User: The target is a translational machinery protein from Polyangium, possibly one domain of it: MNTRHAVVWLDHNEAHIFHLTPESYAGEVIKSPHAHTKLHRKAGPTASSGHAGEDQHYYHDVAEHLAGTEEILVVGPANAKIEFVRHLENHHHDLKSRVVAVETLDHPTDKEIAAHARTFFKREGTL

The starting nanobody, numbered sequentially like the target: QVQLQESGGGLVQPGGSLRLSCAASGTIKSTSLLGWYRQAPGKERELVASILDDRDTEYAESVEGRFTISRDNVKNTLYLQMNSLKPEDTAMYYCRDQIRDSWGQGTQVTVSS

Predicted starting complex, target first:
């Protein structure tokens, strides 16, 4: 049986999901319904951590589009990737166990995301 | 498999500081999301701080500004610097590789006058 592989690149505004095969990929984009909402911030290391309610809906949506995946690579430019993994830990335990790595990847094209993931999974011997 | 071992816990007065260390038996990869957790008596284990790639960090609101997570890839060690300690910080502290789901044995931190 072929292992089902996916990569998700995400920031706080959108997620790009690619389900990989050896020869091709199928991609989809999920938008945050509350993108660009600004929070009031205090100076220094006590800056607000709040996006909880809005981010939970967004991350839930992303998780639903990864259902059935056996190995997941999570990438992104900033902290949304970490927040997403935490969301999986708290709400989607089966998917969380399928995350095999988290990596920083700044502003790639869709083709670059898929190629990066294909290289990662081939190097790990699972694609 | 990576084995994790915490150290640096102890008894400290309110307002004091401690530095926890977590030694790993293997190379800590930059793709590992590492974290410190704590569990106080009668409470659920909670995340204290996470770090990816020695720079992307996340903190629990209750410790932000007082605790600093860091890692040393040469020494294969994860750290938690805890400043301005409060009695509410009393707990068993654990390090974790959040991707491989590997845990250390824990080190006790007690903040008491």

All structures and binding effects here are predictions from computer-modelled interfaces, not measurements.

What does R96D do? The binder's Arg96, in CDR3, forms a salt bridge with the target's Glu89 and lies near its Lys96.

Expert: Predicted affinity decreases sharply, and no reliable binding pose emerges. Aspartate probably turns the attraction to Glu89 into repulsion.

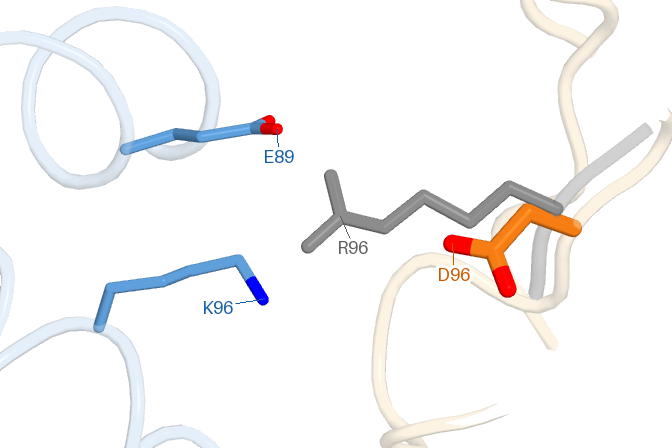
R96D beside target Glu89 and Lys96, with the old side chain gray, the new one orange and target residues blue. In every panel, a dashed line is a polar contact in that particular model; some don't hold up in repeat predictions, and the text doesn't count them.

User: And L52F? Leu52, in CDR2, rests against the target's Lys81 and Val102.

Expert: It is predicted to diminish binding greatly. Phenylalanine also reaches target Ile82 and Glu103, but binder Asp56 loses its bonds to Lys81 and Thr104, and Thr57 its backbone hydrogen bond to Asn79. The ring seems to displace the loop.

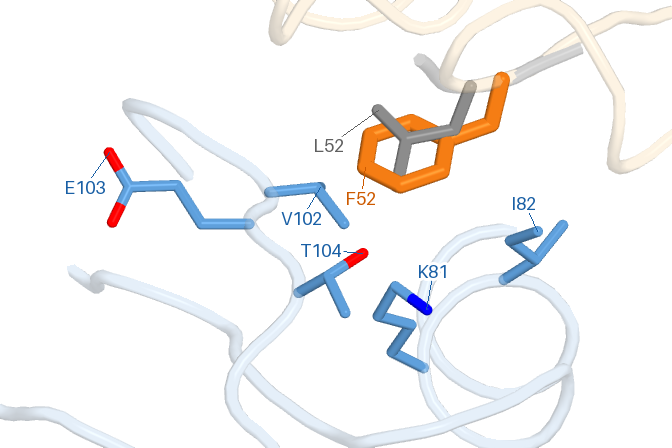
L52F with target Lys81, Ile82, Val102, Glu103 and Thr104.

User: What about R96L, removing the charge that pairs with the target's Glu89?

Expert: Predicted affinity decreases steeply, and the pose is uncertain. Leucine avoids repelling target Lys96, but presumably cannot replace the salt bridge.

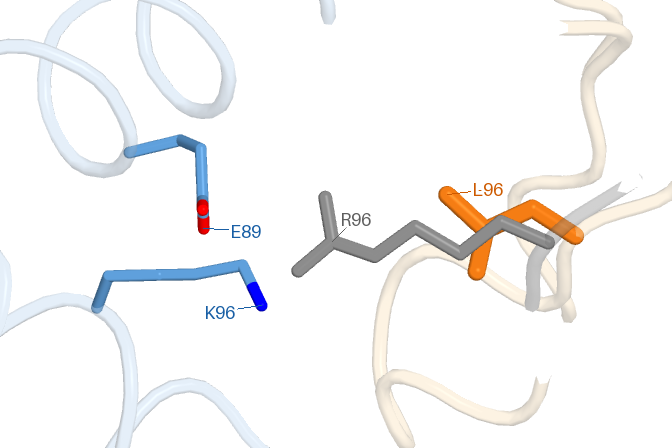
R96L with target Glu89 and Lys96.

User: How does L33T fare? Leu33, in CDR1, sits on the target's Ile82 and Val85.

Expert: There is a large decrease in predicted affinity, with no dependable pose. Threonine is likely too short and polar to cover this hydrophobic patch.

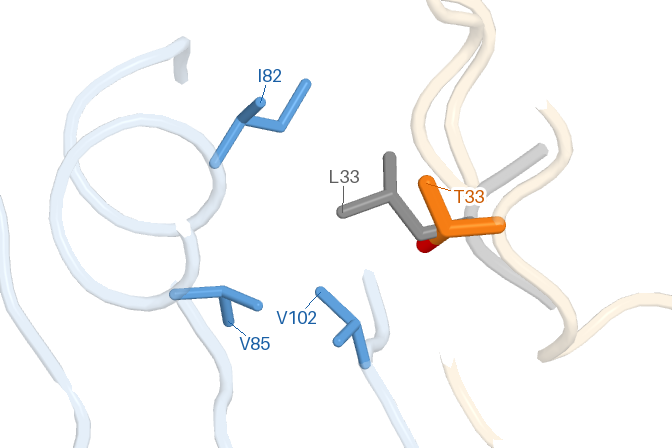
L33T laid onto the earlier design's pose, with target Ile82, Val85 and Val102.

User: And R96K, offering the target's Glu89 a different positive partner?

Expert: The mutation is predicted to diminish binding. The bridge survives, and binder Asp53 and Asp101 gain bonds to target Thr104 and Lys96 respectively, but binder Ile99 loses contact with Val102. Charge alone appears insufficient, so the starting design remains the running best.

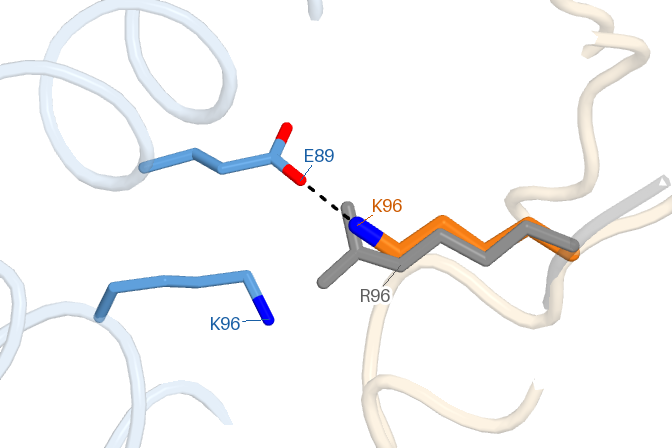
R96K with target Glu89 and Lys96.

User: What happens with D54P? Asp54, in CDR2, has no stable contact with the target.

Expert: Predicted affinity increases, making this the running best. Proline has no lasting contact either, but neighboring Asp53 gains a hydrogen bond to target Thr104. Proline restricts the backbone and may hold the loop in a useful shape.

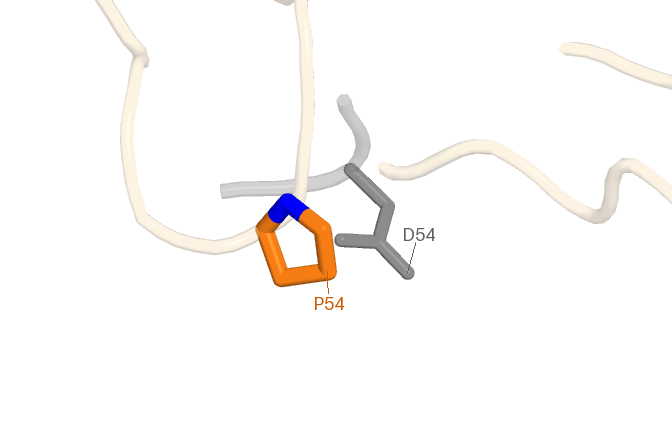
D54P, with no target residue close enough to draw.

User: What if Q98I is added? Gln98, in CDR3, makes a backbone hydrogen bond to the target's Lys96.

Expert: It is predicted to boost binding, and the running best becomes D54P+Q98I. Isoleucine keeps the same bond, so the contacts don't explain the gain. Its branched side chain might steady the backbone.

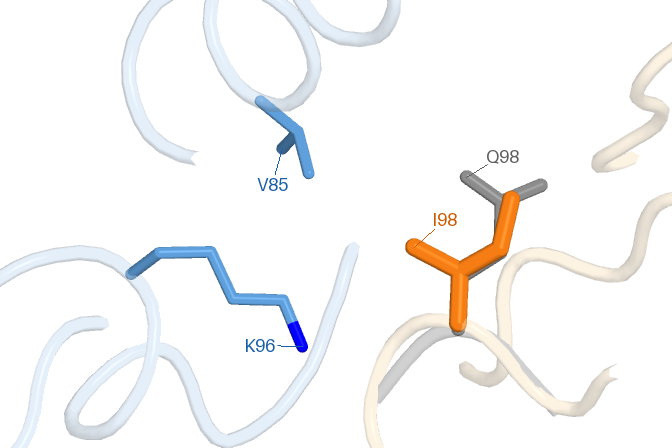
Q98I with target Val85 and Lys96.

User: And T31Y? Thr31, in CDR1, touches the target's Ala101 and Glu103 and bonds backbone to backbone with Val102.

Expert: Predicted affinity is about the same, and the running best stands. Tyrosine keeps those contacts, reaches target Phe120 and Glu124, and hydrogen-bonds to the latter. The shared backbone bond may matter more than these additions.

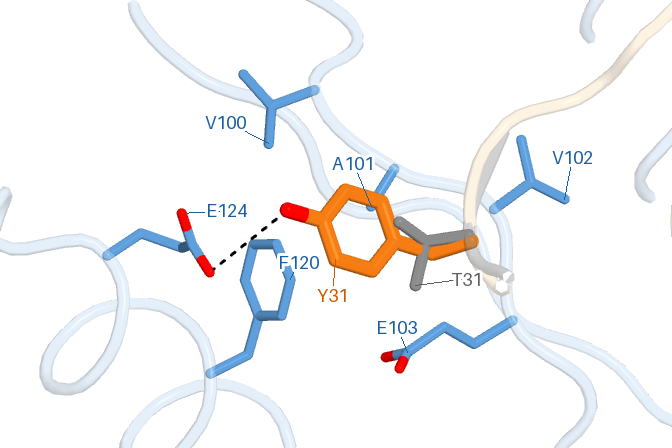
T31Y with target Val100 through Glu103, Phe120 and Glu124.

User: What does D53K do to the design, given Asp53's hydrogen bond to the target's Thr104?

Expert: Predicted affinity decreases. Lysine only grazes Thr104, suggesting that a short hydrogen-bond acceptor suits this spot better than a long, positive side chain.

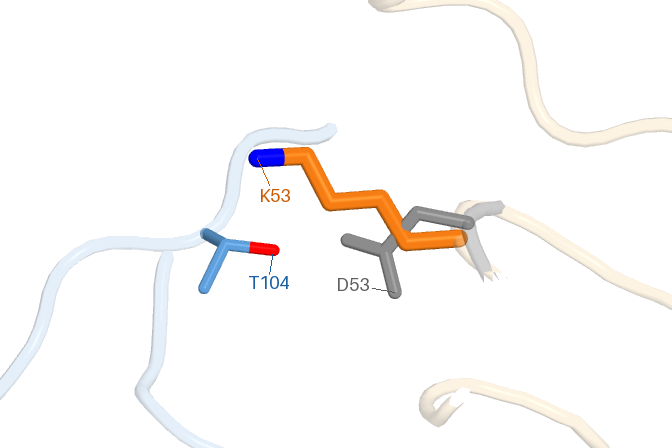
D53K with target Thr104.

User: How about R96Y? Arg96 still pairs with the target's Glu89, near Lys96.

Expert: Predicted binding is essentially unchanged, so arginine stays. Tyrosine hydrogen-bonds to target Lys96. In the binder's framework, Tyr37 bonds to Arg86 and Glu89, and Leu47 meets Arg86, while Leu52 leaves Glu103 and Glu58 leaves Ile82. The new polar contacts may compensate for the missing bridge.

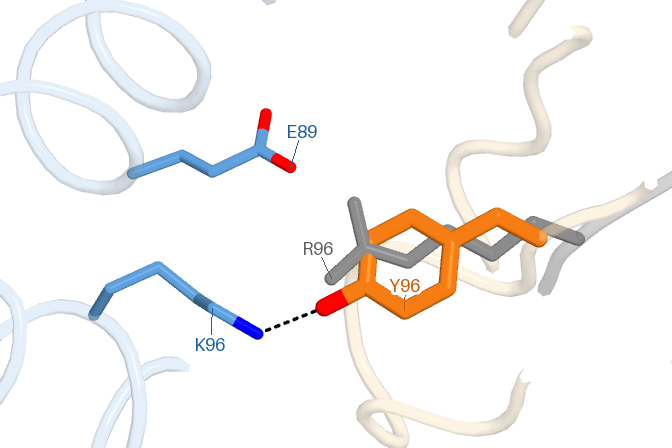
R96Y with target Glu89 and Lys96.

User: And I98F? Ile98 holds the backbone bond to the target's Lys96.

Expert: This variant is predicted to diminish binding. The bond persists and the ring lies against target Glu89. Binder Leu47 gains contact with Arg86, but Glu58 loses Ile82, and Asp101 pairs with Lys96 while approaching the like-charged Glu89. The added bulk may shift the interface unfavorably.

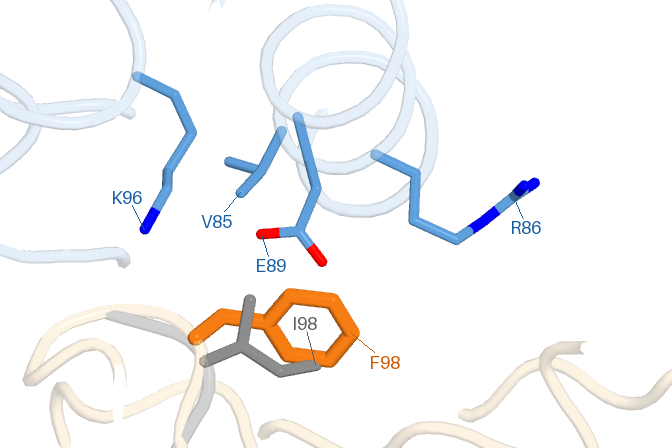
I98F with target Val85, Arg86, Glu89 and Lys96.

User: What does R96L do on the D54P+Q98I background, where arginine bridges to the target's Glu89?

Expert: Predicted affinity decreases relative to the running best. Leucine scarcely reaches Glu89, though binder Tyr37 bonds to it, Leu47 meets Arg86, and Ile99 gains a backbone bond to target Lys96. Unlike tyrosine, leucine has no polar group, which may be why it falls short.

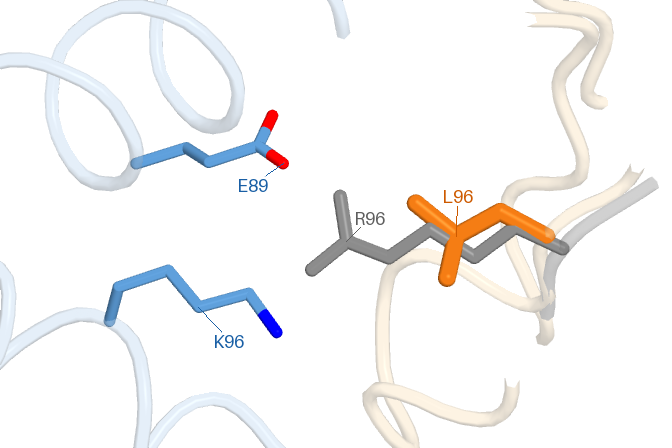
R96L with target Glu89 and Lys96.

User: And R100F? Arg100, in CDR3, has no consistent target contact.

Expert: The result is a decrease in predicted affinity. Phenylalanine just brushes target Val100, and the contacts offer no clear cause. A hydrophobic ring may be poorly placed where it finds so little to cover.

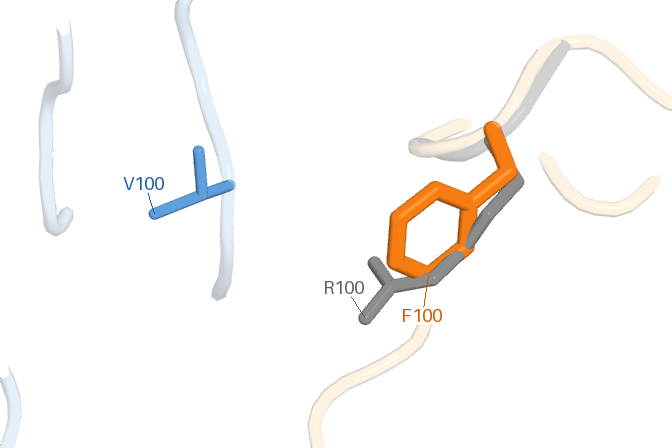
R100F with target Val100.

User: What about T57V? Thr57, in CDR2, bonds through its backbone to the target's Asn79.

Expert: Predicted affinity holds level, and threonine is retained. The similarly shaped valine keeps the backbone bond, so the hydroxyl seems dispensable.

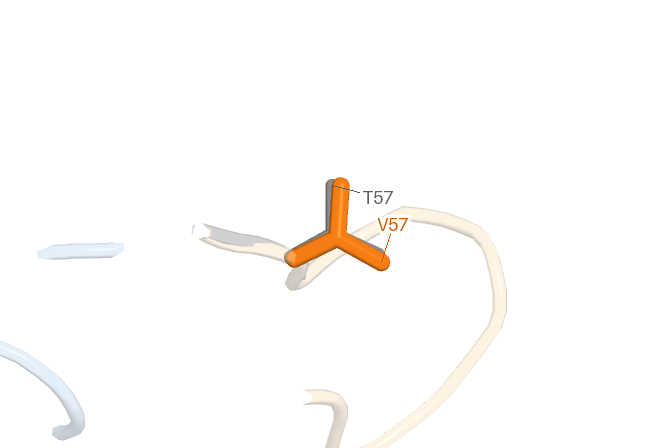
T57V, with no target residue close enough to draw.

User: And L52I? Leu52 now lies against the target's Lys81, Val102 and Glu103.

Expert: It is predicted to diminish binding severely. Isoleucine touches the same residues, binder Asp56 adds packing on Thr104, Ile99 gains a backbone bond to target Lys96, and Asp101 nears the like-charged Glu89. These changes hardly explain so large a loss. With the phenylalanine result, it suggests a site particular about leucine's shape.

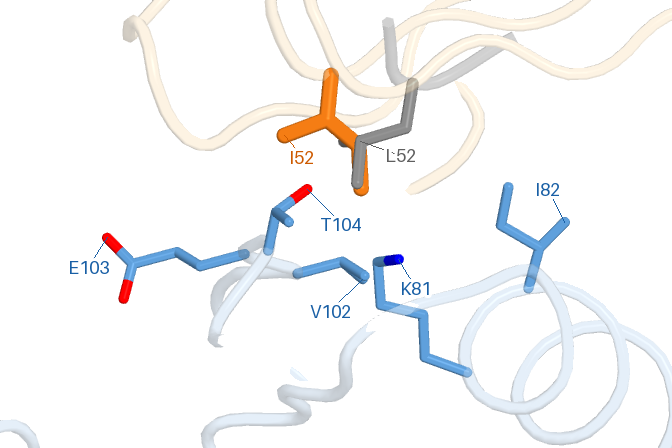
L52I with target Lys81, Ile82, Val102, Glu103 and Thr104.

User: How does D56E fare? Asp56, in CDR2, touches the target's Ala78 and Ile82, bridges to Lys81 and hydrogen-bonds to Thr104.

Expert: Predicted affinity decreases. Glutamate keeps all but the Ile82 contact, yet binder Leu52 loses Glu103 and Asp53 loses its bond to Thr104. The longer side chain probably nudges the loop out of place.

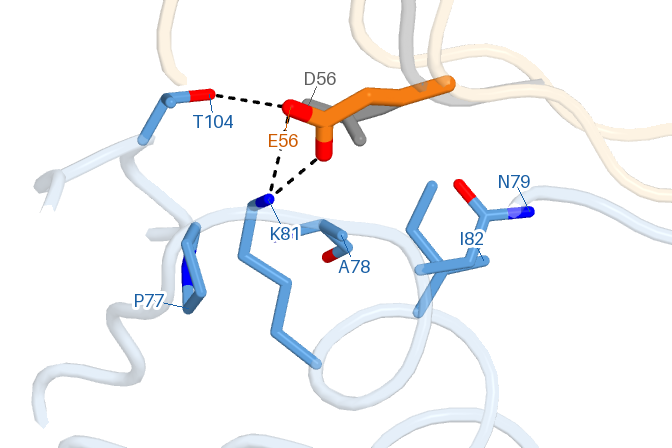
D56E with target Pro77, Ala78, Asn79, Lys81, Ile82 and Thr104.

User: What about T31P, where threonine touches the target's Ala101 and Glu103 and pairs with the Val102 backbone?

Expert: Proline is predicted to diminish binding. The packing and backbone bond disappear, leaving a faint touch on Val102. Proline lacks an amide hydrogen and constrains the chain, either of which could prevent the pairing that tyrosine preserves.

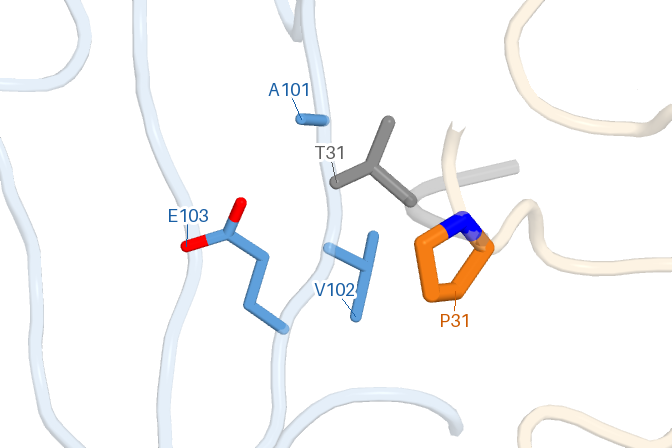
T31P with target Ala101, Val102 and Glu103.

User: And I98W, again at the residue whose backbone bonds to the target's Lys96?

Expert: Predicted affinity decreases. Tryptophan keeps that bond, covers target Val85, Glu89, Lys96 and Val99, and hydrogen-bonds to Glu89. Binder Leu47 and Ser50 also engage Arg86. However, Leu33 loses Val85, Thr57 loses Asn79, and Ile99 trades Val102 for Ala101. Like phenylalanine, the ring seems to gain contacts at the expense of better ones.

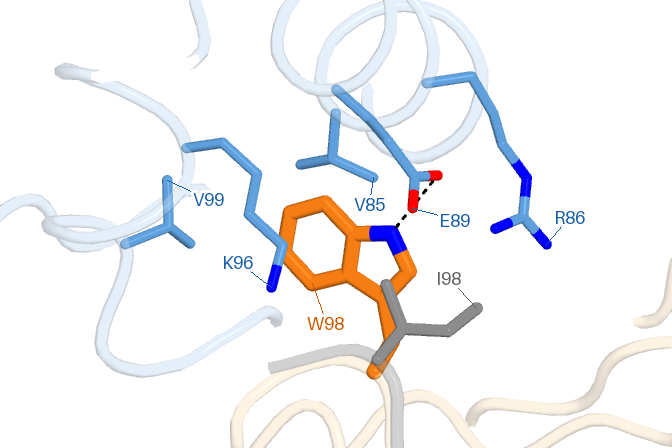
I98W with target Val85, Arg86, Glu89, Lys96 and Val99.

User: What does D56S do? Asp56 has the salt bridge to the target's Lys81, the bond to Thr104, and contacts with Ala78 and Ile82.

Expert: It is predicted to boost binding and joins the running best. Serine gives up the bridge and the packing but hydrogen-bonds to both Lys81 and Thr104. Since the longer glutamate fares worse, a compact polar side chain seems to matter more here than charge.

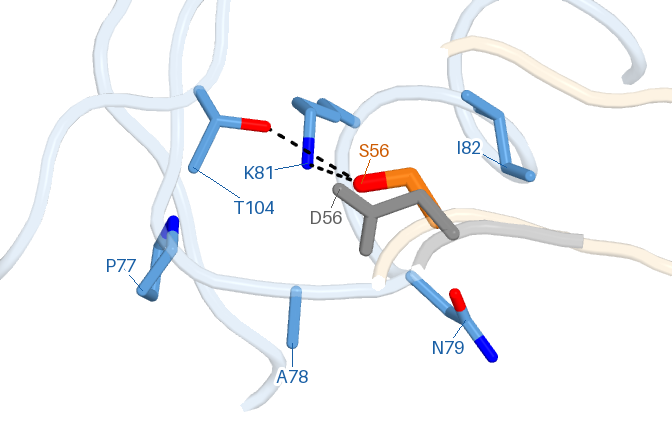
D56S with target Pro77, Ala78, Asn79, Lys81, Ile82 and Thr104.

User: Which design is best overall?

Expert: D54P+D56S+Q98I, with a large increase in predicted affinity over the start and a confidently modelled interface: QVQLQESGGGLVQPGGSLRLSCAASGTIKSTSLLGWYRQAPGKERELVASILDPRSTEYAESVEGRFTISRDNVKNTLYLQMNSLKPEDTAMYYCRDIIRDSWGQGTQVTVSS

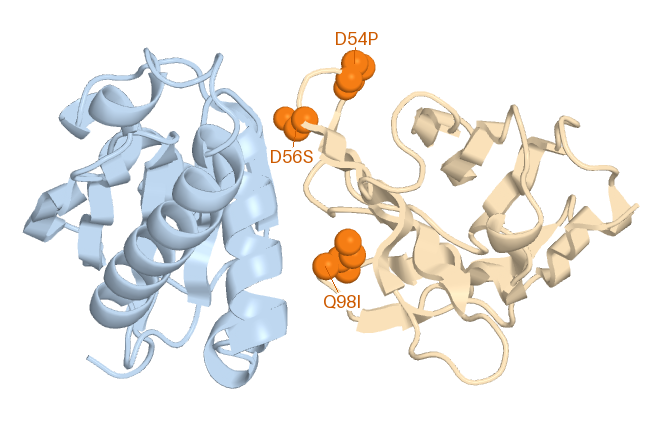
The final complex, with the target pale blue, the binder pale orange and side chains that differ from the start as orange spheres.

User: What does this target want from a binder?

Expert: The predictions favor well-fitted aliphatic side chains across its helix and strand. Binder Leu33 covers Ile82 and Val85, Leu52 fits against Lys81, Val102 and Glu103, and Ile99, never varied, covers Val99, Val100 and Val102.

Backbone bonds link binder positions 31, 57 and 98 to target Val102, Asn79 and Lys96. Tyrosine is tolerated at 31, valine at 57, and isoleucine is preferred at 98. In CDR2, the predictions favor proline at 54 and short polar residues, Asp53 and Ser56, facing Thr104, with the serine also reaching Lys81.

Binder Arg96 pairs with Glu89, and only tyrosine matches it among the replacements tried. The final model also has salt bridges from binder Lys29, Arg55 and Glu58 to target Glu124, Asp106 and Arg86, none tested by mutation, and a bond from Arg100 to the target's Val100 backbone.

The predictions disfavor reshaping Leu52, threonine at 33, proline at 31, lysine at 53, glutamate at 56, aromatic rings at 98 or 100, and aspartate, leucine or lysine at 96. They favor keeping the existing fit over adding contacts with bulkier side chains.